# Replacements in a minibinder against a bacterial HTH merR-type domain-containing protein

Target sequence: MYTMKEVCDLCDMTYDILKFYCNKGLIPNVKRDKNNYRVFSKHDVDWINSLSCLKQCGMSIIEMQQYLEYCLKGQDTINERKIMLAKKKQELLAKLKTVENSIEYIDNKQKFYNDVLNGTIRYESNLIAESKE

Starting binder sequence: GSRTVDELFDLADRLGLEEAREMMETIVSNPDGPSDESVAQAMDLLDPAEQEVARLIIEAYRREN

The two are predicted to dock like this:
Amino acid sequence: MYTMKEVCDLCDMTYDILKFYCNKGLIPNVKRDKNNYRVFSKHDVDWINSLSCLKQCGMSIIEMQQYLEYCLKGQDTINERKIMLAKKKQELLAKLKTVENSIEYIDNKQKFYNDVLNGTIRYESNLIAESKE
Amino acid sequence: GSRTVDELFDLADRLGLEEAREMMETIVSNPDGPSDESVAQAMDLLDPAEQEVARLIIEAYRREN
Repeated sequence: MYTMKEVCDLCDMTYDILKFYCNKGLIPNVKRDKNNYRVFSKHDVDWINSLSCLKQCGMSIIEMQQYLEYCLKGQDTINERKIMLAKKKQELLAKLKTVENSIEYIDNKQKFYNDVLNGTIRYESNLIAESKE
Repeated sequence: GSRTVDELFDLADRLGLEEAREMMETIVSNPDGPSDESVAQAMDLLDPAEQEVARLIIEAYRREN
């Protein structure tokens, strides 16, 4: 069993952020000891790490609450969960494409400047007047 | 014009920015005060519109305290 402090260290979370997750009901199986302090199992820690992954995938708090609600209903909701995850994957693929396009733009610009420096092509600018010959 | 912490929490409520509202309330309610690390982790969790209101709240809190 783990304390709040131990979970913060294991999951790289501040106390305030972990407290926020608890208050939103995102960690449903957390117990309390005789002094009313929260105690977490290894399953709870694994679930908290999964929540961090879902958030990294772009889920809002409301979406994570919905995903949890499905999980608590068991196998009957696997298809609904797959639909939620498929939507996030499509959003991530769109972002990846945007990043790839940006990298390609940079690569093309670097090649252009290298070719100018090597004398392979003539420098042309959209910002200042240069010889157009 | 600077807006107070209470006015900014009310603004967040009117704009429906529930995640920013609740997260920042948790952070500023910490008896030791808001830590820079907690604010940074909150910003990483919030979308851009919520980040802006959260930033205004922490700035106002620090002016008042």

Every structure and outcome here reflects a computational model's picture of the interface, and none was measured in a laboratory.

## Trial 1: p.Asn30Asp and p.Ala42Glu

The binder's loop residue Asn30 hydrogen-bonded to target Asp16, while Ala42 in helix 3 grazed target Ile17. Together, the replacements were predicted to be strongly deleterious relative to the starting design, which remained the running best. The variant could not be placed reliably. Repulsion between Asp30 and target Asp16, or a charge beside hydrophobic Ile17, could have been responsible.

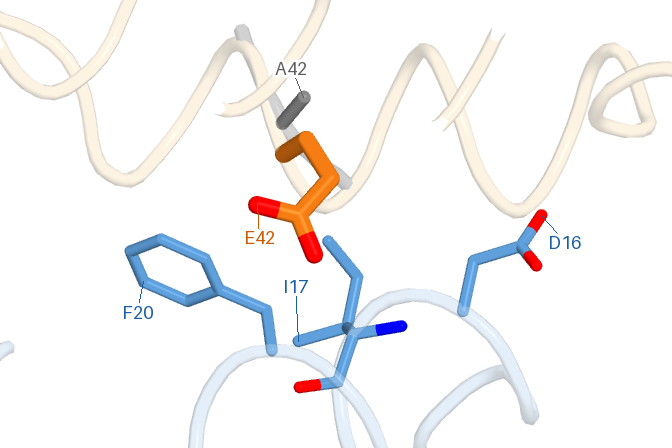
The p.Ala42Glu replacement, overlaid on the earlier pose, with the old side chain gray, the new one orange and target Asp16, Ile17 and Phe20 blue. Only one of the repeated predictions is pictured each time, with dashes for its possible hydrogen bonds; the text follows the consensus of the predictions, so the two can differ.

## Trial 2: p.Leu45Ser

Leu45, in binder helix 3, lay against target Ile17, Tyr21 and Lys55 and made a backbone hydrogen bond to Lys55. Serine was predicted to destabilize the complex greatly and was not kept. No dependable binding arrangement emerged, probably because a small polar side chain could not cover this largely hydrophobic patch.

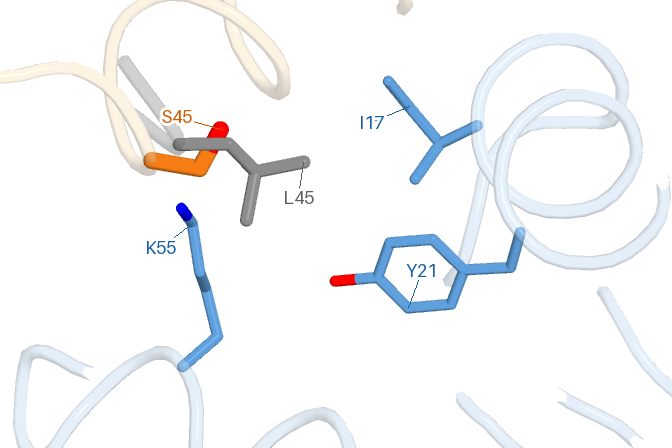
The p.Leu45Ser replacement beside target Ile17, Tyr21 and Lys55.

## Trial 3: p.Glu19Arg

Glu19, in binder helix 2, rested against target Ile61. Its replacement by arginine was predicted to be strongly deleterious and was dropped. The binder's placement became uncertain. A longer, positive side chain may have been a poor match for a region flanked by target Lys24 and Lys55.

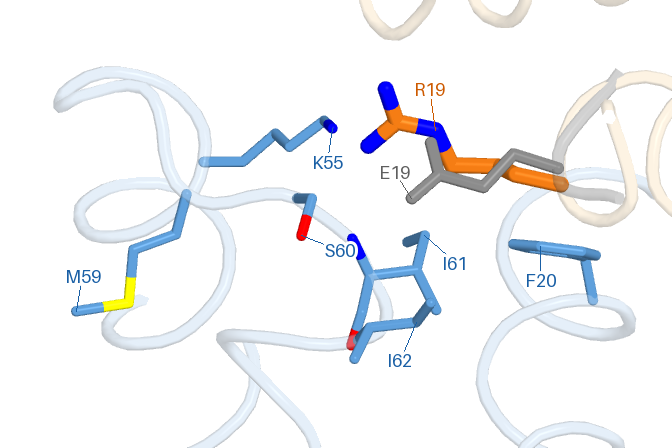
The p.Glu19Arg replacement, overlaid on the earlier pose, near target Phe20, Lys55, Ile61 and Ile62.

## Trial 4: p.Glu22Phe

Glu22, also in binder helix 2, formed a salt bridge with target Lys24. Phenylalanine was predicted to stabilize the complex, and this variant became the running best. Phe22 met target Phe20, while binder Glu19 took over the bridge to Lys24. Binder Ile27 eased away from target Asp16, and binder Leu45 lost its backbone hydrogen bond to target Lys55. The likely gain came from covering Phe20 while Lys24 still had an acidic partner.

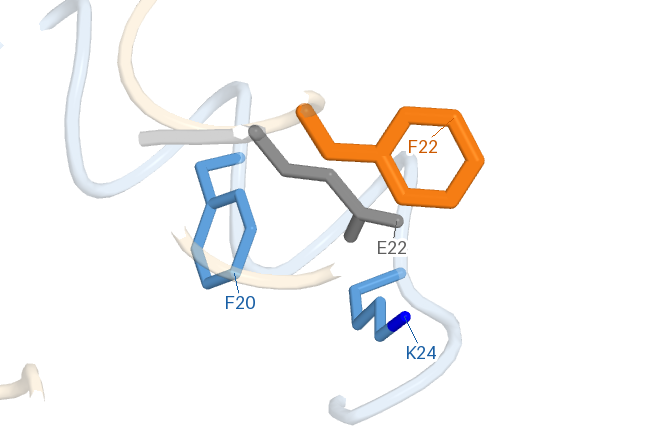
The p.Glu22Phe replacement with target Phe20 and Lys24.

## Trial 5: p.Ile27Met

In the running best, Ile27 of helix 2 only brushed target Asp16 and Ile17. Methionine was predicted to be deleterious, so isoleucine stayed. The variant had no trustworthy placement, which such marginal contacts did not explain. Isoleucine may have supported the binder's own helix packing.

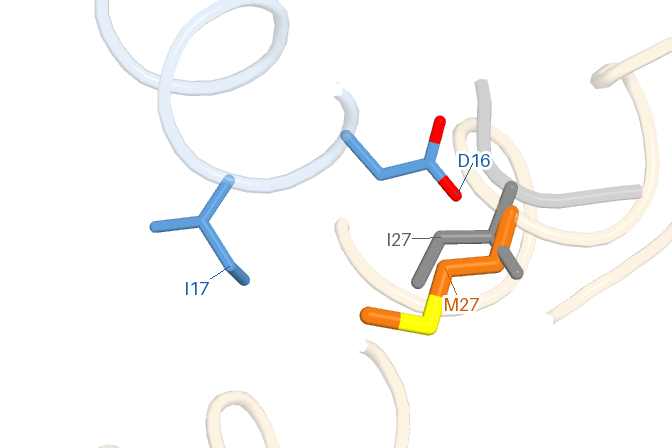
The p.Ile27Met replacement near target Asp16 and Ile17.

## Trial 6: p.Leu45Phe and p.Asp47Glu

Binder Leu45 sat among target Ile17, Tyr21, Lys55 and Ile61, and the binder's loop residue Asp47 just reached target Ser60. The pair was predicted to destabilize the complex and was not carried forward.

Phe45 exchanged target Ile17 for Phe20 and made a backbone hydrogen bond to Lys55, while binder Asp44 lost its own. Glu47 found no lasting partner, and binder Thr26 reached target Phe20. Binder Glu19 left target Lys24 for a salt bridge with Lys55 and a hydrogen bond to the Ile61 backbone. The larger ring may have forced an unfavorable rearrangement, although neither replacement was tested alone.

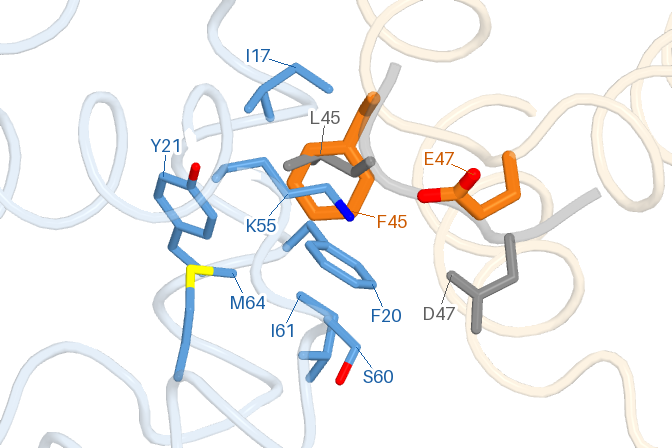
The p.Leu45Phe and p.Asp47Glu replacements with target Ile17, Phe20, Tyr21, Lys55, Ser60 and Ile61.

## Trial 7: p.Asn30Ser

Binder Asn30 both hydrogen-bonded to target Asp16 and lay against it. Serine was predicted to be deleterious, leaving the running best unchanged. Ser30 kept the hydrogen bond but lost the packing, and binder Thr26 gained contact with target Phe20. This suggested that asparagine's size mattered alongside its ability to donate a hydrogen bond.

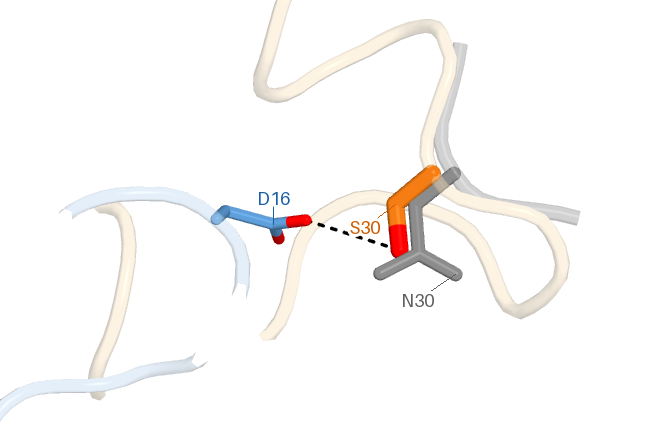
The p.Asn30Ser replacement beside target Asp16.

## Trial 8: p.Ile27Lys

Binder Ile27 still made only glancing contact with target Asp16 and Ile17. Lysine was predicted to destabilize the complex severely and was discarded. Despite the nearby acid on the target, no reliable arrangement resulted. As with methionine, a long, flexible side chain may have fitted poorly within the binder, here with the added cost of a charge.

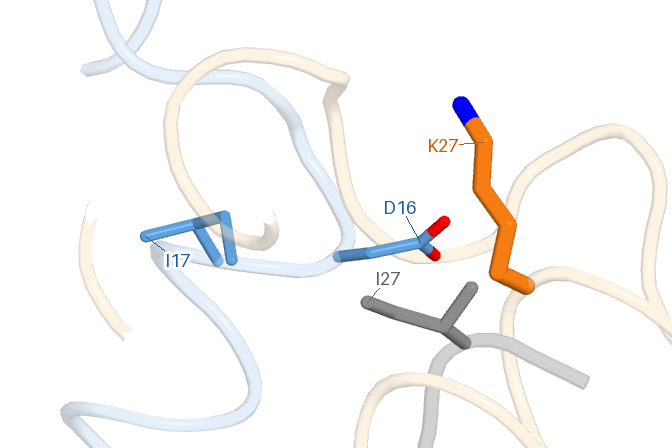
The p.Ile27Lys replacement, overlaid on the earlier pose, near target Asp16 and Ile17.

## Trial 9: p.Glu19Asp

Binder Glu19 touched target Lys24, Ile61 and Ile62 and formed a salt bridge with the lysine. Aspartate was predicted to be beneficial and joined Phe22 in the running best. Asp19 kept the bridge and the Ile61 contact but shed the other packing, and binder Ile27 settled back against target Asp16. The shorter acid perhaps held the same charge pair with less flexibility to lose.

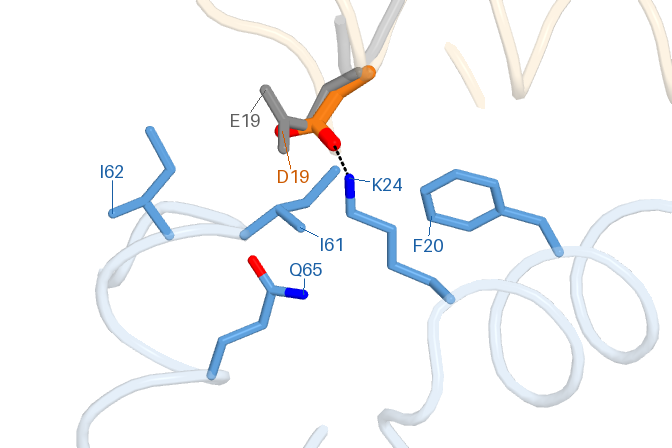
The p.Glu19Asp replacement with target Phe20, Lys24, Ile61 and Ile62.

## Trial 10: p.Met23Trp and p.Glu37Ala

Met23 in binder helix 2 covered target Ile17 and Phe20. Glu37 in binder helix 3 touched target Thr14, close to the similarly charged Asp12. The combination was predicted to be strongly deleterious and was set aside. The binder could not be positioned with confidence. Crowding by tryptophan was a plausible cause, but alanine may also have given up useful contact.

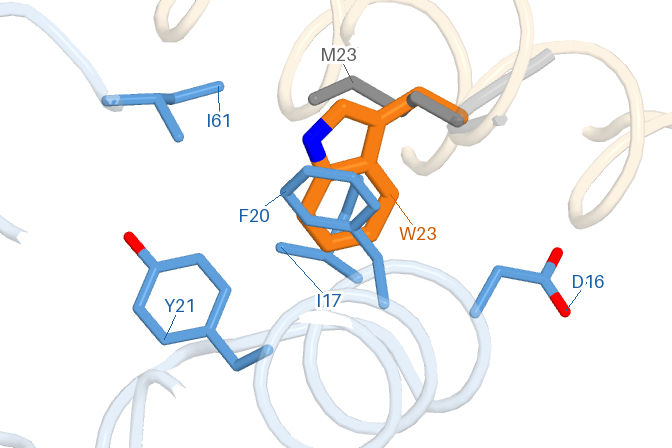
The p.Met23Trp replacement, overlaid on the earlier pose, near target Ile17, Phe20 and Tyr21.

## Trial 11: p.Glu37Arg

This replacement reversed the charge of binder Glu37, which lay against target Thr14 near Asp12. It was predicted to be about neutral, and glutamate was retained. Arg37 kept the Thr14 contact and gained both a salt bridge to Asp12 and a hydrogen bond to its backbone. Binder Leu45 also reached target Ile61. The new polar bonds may only have repaid the cost of desolvating and ordering arginine.

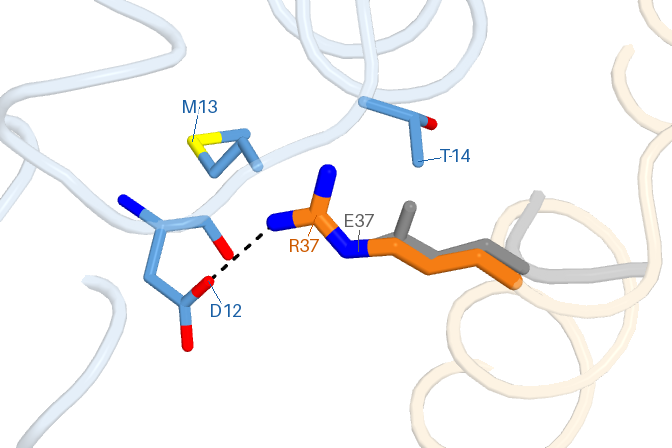
The p.Glu37Arg replacement with target Asp12, Met13 and Thr14.

## Trial 12: p.Gln41Ile and p.Leu45Met

Gln41, in binder helix 3, hydrogen-bonded to the backbone of target Asp12 and Thr14 and touched Met13 and Ile17. Binder Leu45 contacted target Ile17, Tyr21 and Lys55. Replacing both was predicted to destabilize the complex greatly, so neither change was kept. No credible placement was found. Isoleucine's inability to make glutamine's hydrogen bonds offered one explanation, though methionine's share remained unknown.

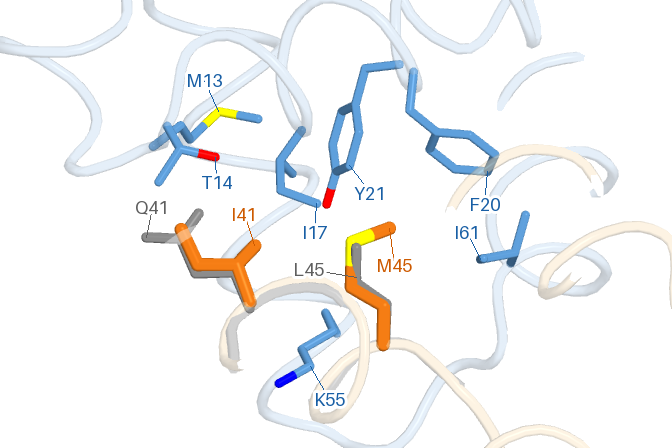
The p.Gln41Ile and p.Leu45Met replacements, overlaid on the earlier pose, with target Met13, Thr14, Ile17, Tyr21 and Lys55.

## Trial 13: p.Ile27Val and p.Glu37Pro

Binder Ile27 leaned on target Asp16, and binder Glu37 on target Thr14. These replacements were predicted to be strongly deleterious, and the running best stood. The modelled arrangement was unreliable. Proline might have distorted helix 3, or the smaller valine might have loosened packing, but the two effects could not be separated.

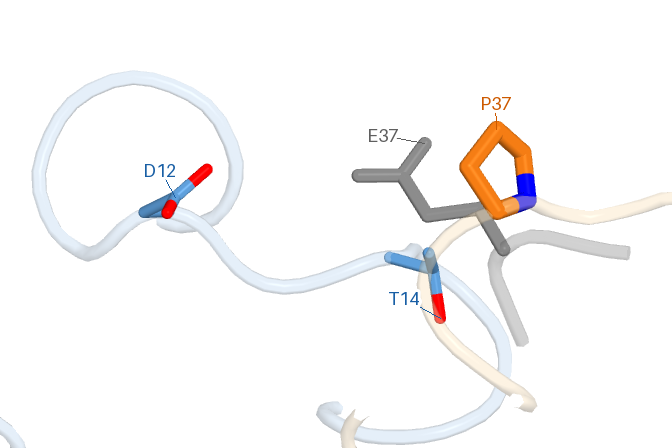
The p.Glu37Pro replacement, overlaid on the earlier pose, near target Asp12 and Thr14.

## Trial 14: p.Glu37His

Binder Glu37 again started beside target Thr14 and Asp12. Histidine was predicted to destabilize the complex and was not adopted. His37 kept the Thr14 contact and removed the like-charge pairing, so the contacts did not explain the loss. Taken with the arginine result, this suggested that repulsion from Asp12 cost little.

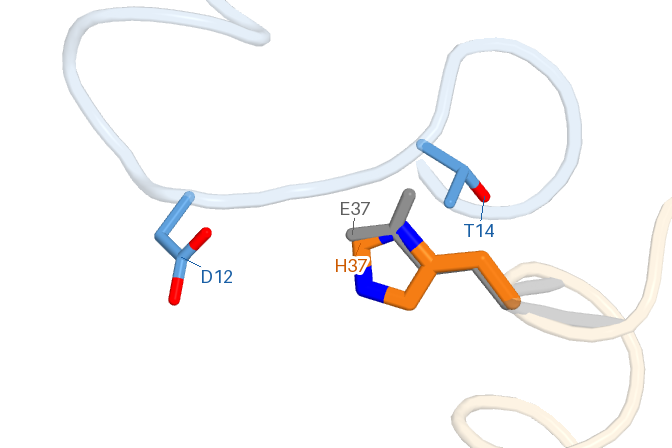
The p.Glu37His replacement beside target Asp12 and Thr14.

## Trial 15: p.Gln41Tyr

Binder Gln41 linked to the target backbone at Asp12 and Thr14 while resting against Met13 and Ile17. Tyrosine was predicted to be strongly deleterious, and glutamine stayed. The variant had no well-defined position on the target. A bulky, rigid ring probably could not reproduce the amide's paired donor and acceptor geometry.

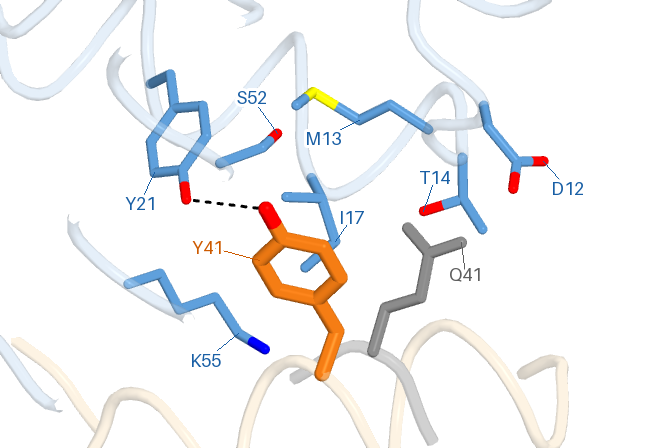
The p.Gln41Tyr replacement with target Asp12, Met13, Thr14, Ile17 and Tyr21.

## Trial 16: p.Ser38His

Ser38, in binder helix 3, hydrogen-bonded to target Thr14 and Asp16 and sat close against Thr14. Histidine was predicted to destabilize the complex severely and was dropped. Its contacts could not be assigned reliably. The site likely had room for a hydroxyl group but not for a ring.

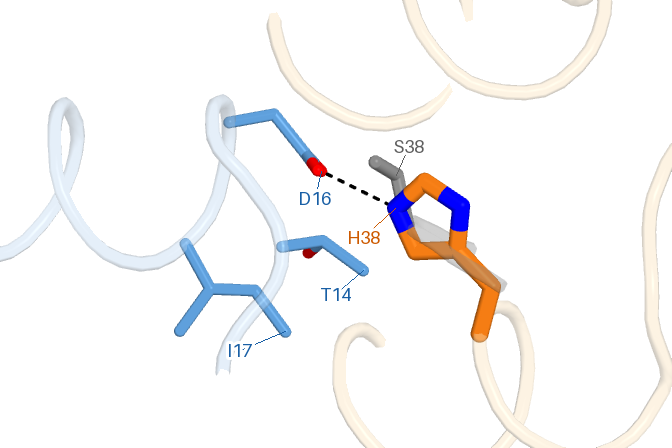
The p.Ser38His replacement near target Thr14, Asp16 and Ile17.

## Trial 17: p.Phe22Asp and p.Met23Leu

In the running best, Phe22 no longer touched the target consistently, while Met23 lay on target Ile17 and Phe20. The pair was predicted to be beneficial, and the variant became the running best.

Asp22 contacted target Phe20 and formed a salt bridge with Lys24, and Leu23 kept only the Phe20 contact. Binder Thr26 also reached Phe20, while binder Ile27 withdrew from target Asp16. A second acid at Lys24 and a closer fit around Phe20 may have helped, but neither replacement could be credited alone.

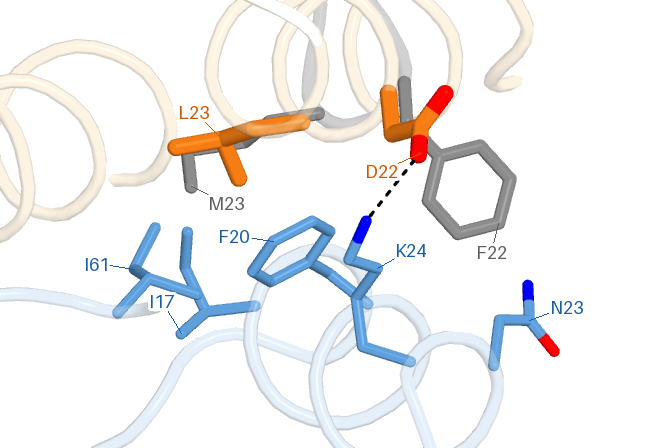
The p.Phe22Asp and p.Met23Leu replacements with target Ile17, Phe20, Asn23 and Lys24.

## The design carrying p.Glu19Asp, p.Glu22Asp and p.Met23Leu

The best design overall was: GSRTVDELFDLADRLGLEDARDLMETIVSNPDGPSDESVAQAMDLLDPAEQEVARLIIEAYRREN

Relative to the starting design, its three replacements were predicted to stabilize the complex greatly, and its interface was modelled with confidence.

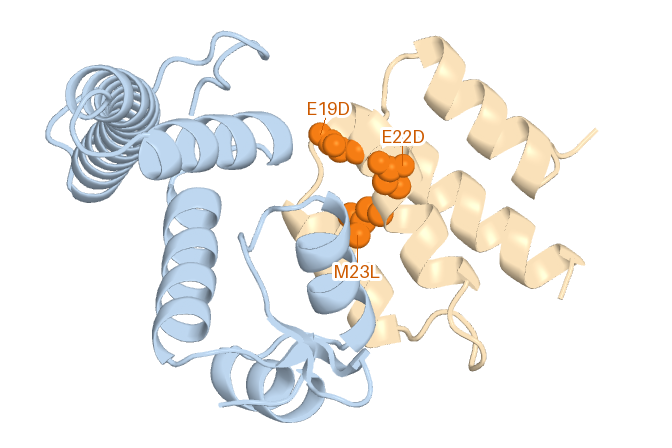
The whole final complex, with the target pale blue, the binder pale orange and the side chains that differ from the start as orange spheres.

## What the predictions favored for this target

On binder helix 2, the predictions favored short acids at positions 19 and 22, both paired with target Lys24. Binder Asp22, Leu23 and Thr26 together covered target Phe20, although the first two were tested only jointly. Isoleucine was preferred at binder position 27 despite little target contact, and asparagine at loop position 30, opposite target Asp16.

On binder helix 3, they favored a small hydroxyl at position 38 for target Thr14 and Asp16, a glutamine amide at 41 for the target backbone at Asp12 and Thr14, and leucine at 45 for target Ile17, Tyr21 and Lys55. Binder position 37 accepted glutamate or arginine about equally.

The single replacements they argued against were arginine at binder position 19, methionine or lysine at 27, serine at 30 or 45, histidine at 37 or 38, and tyrosine at 41. Among those that fared poorly only in pairs, and so warranted less certain caution, were acids at 30 and 42, large aromatics at 23 and 45, proline at 37 and isoleucine at 41.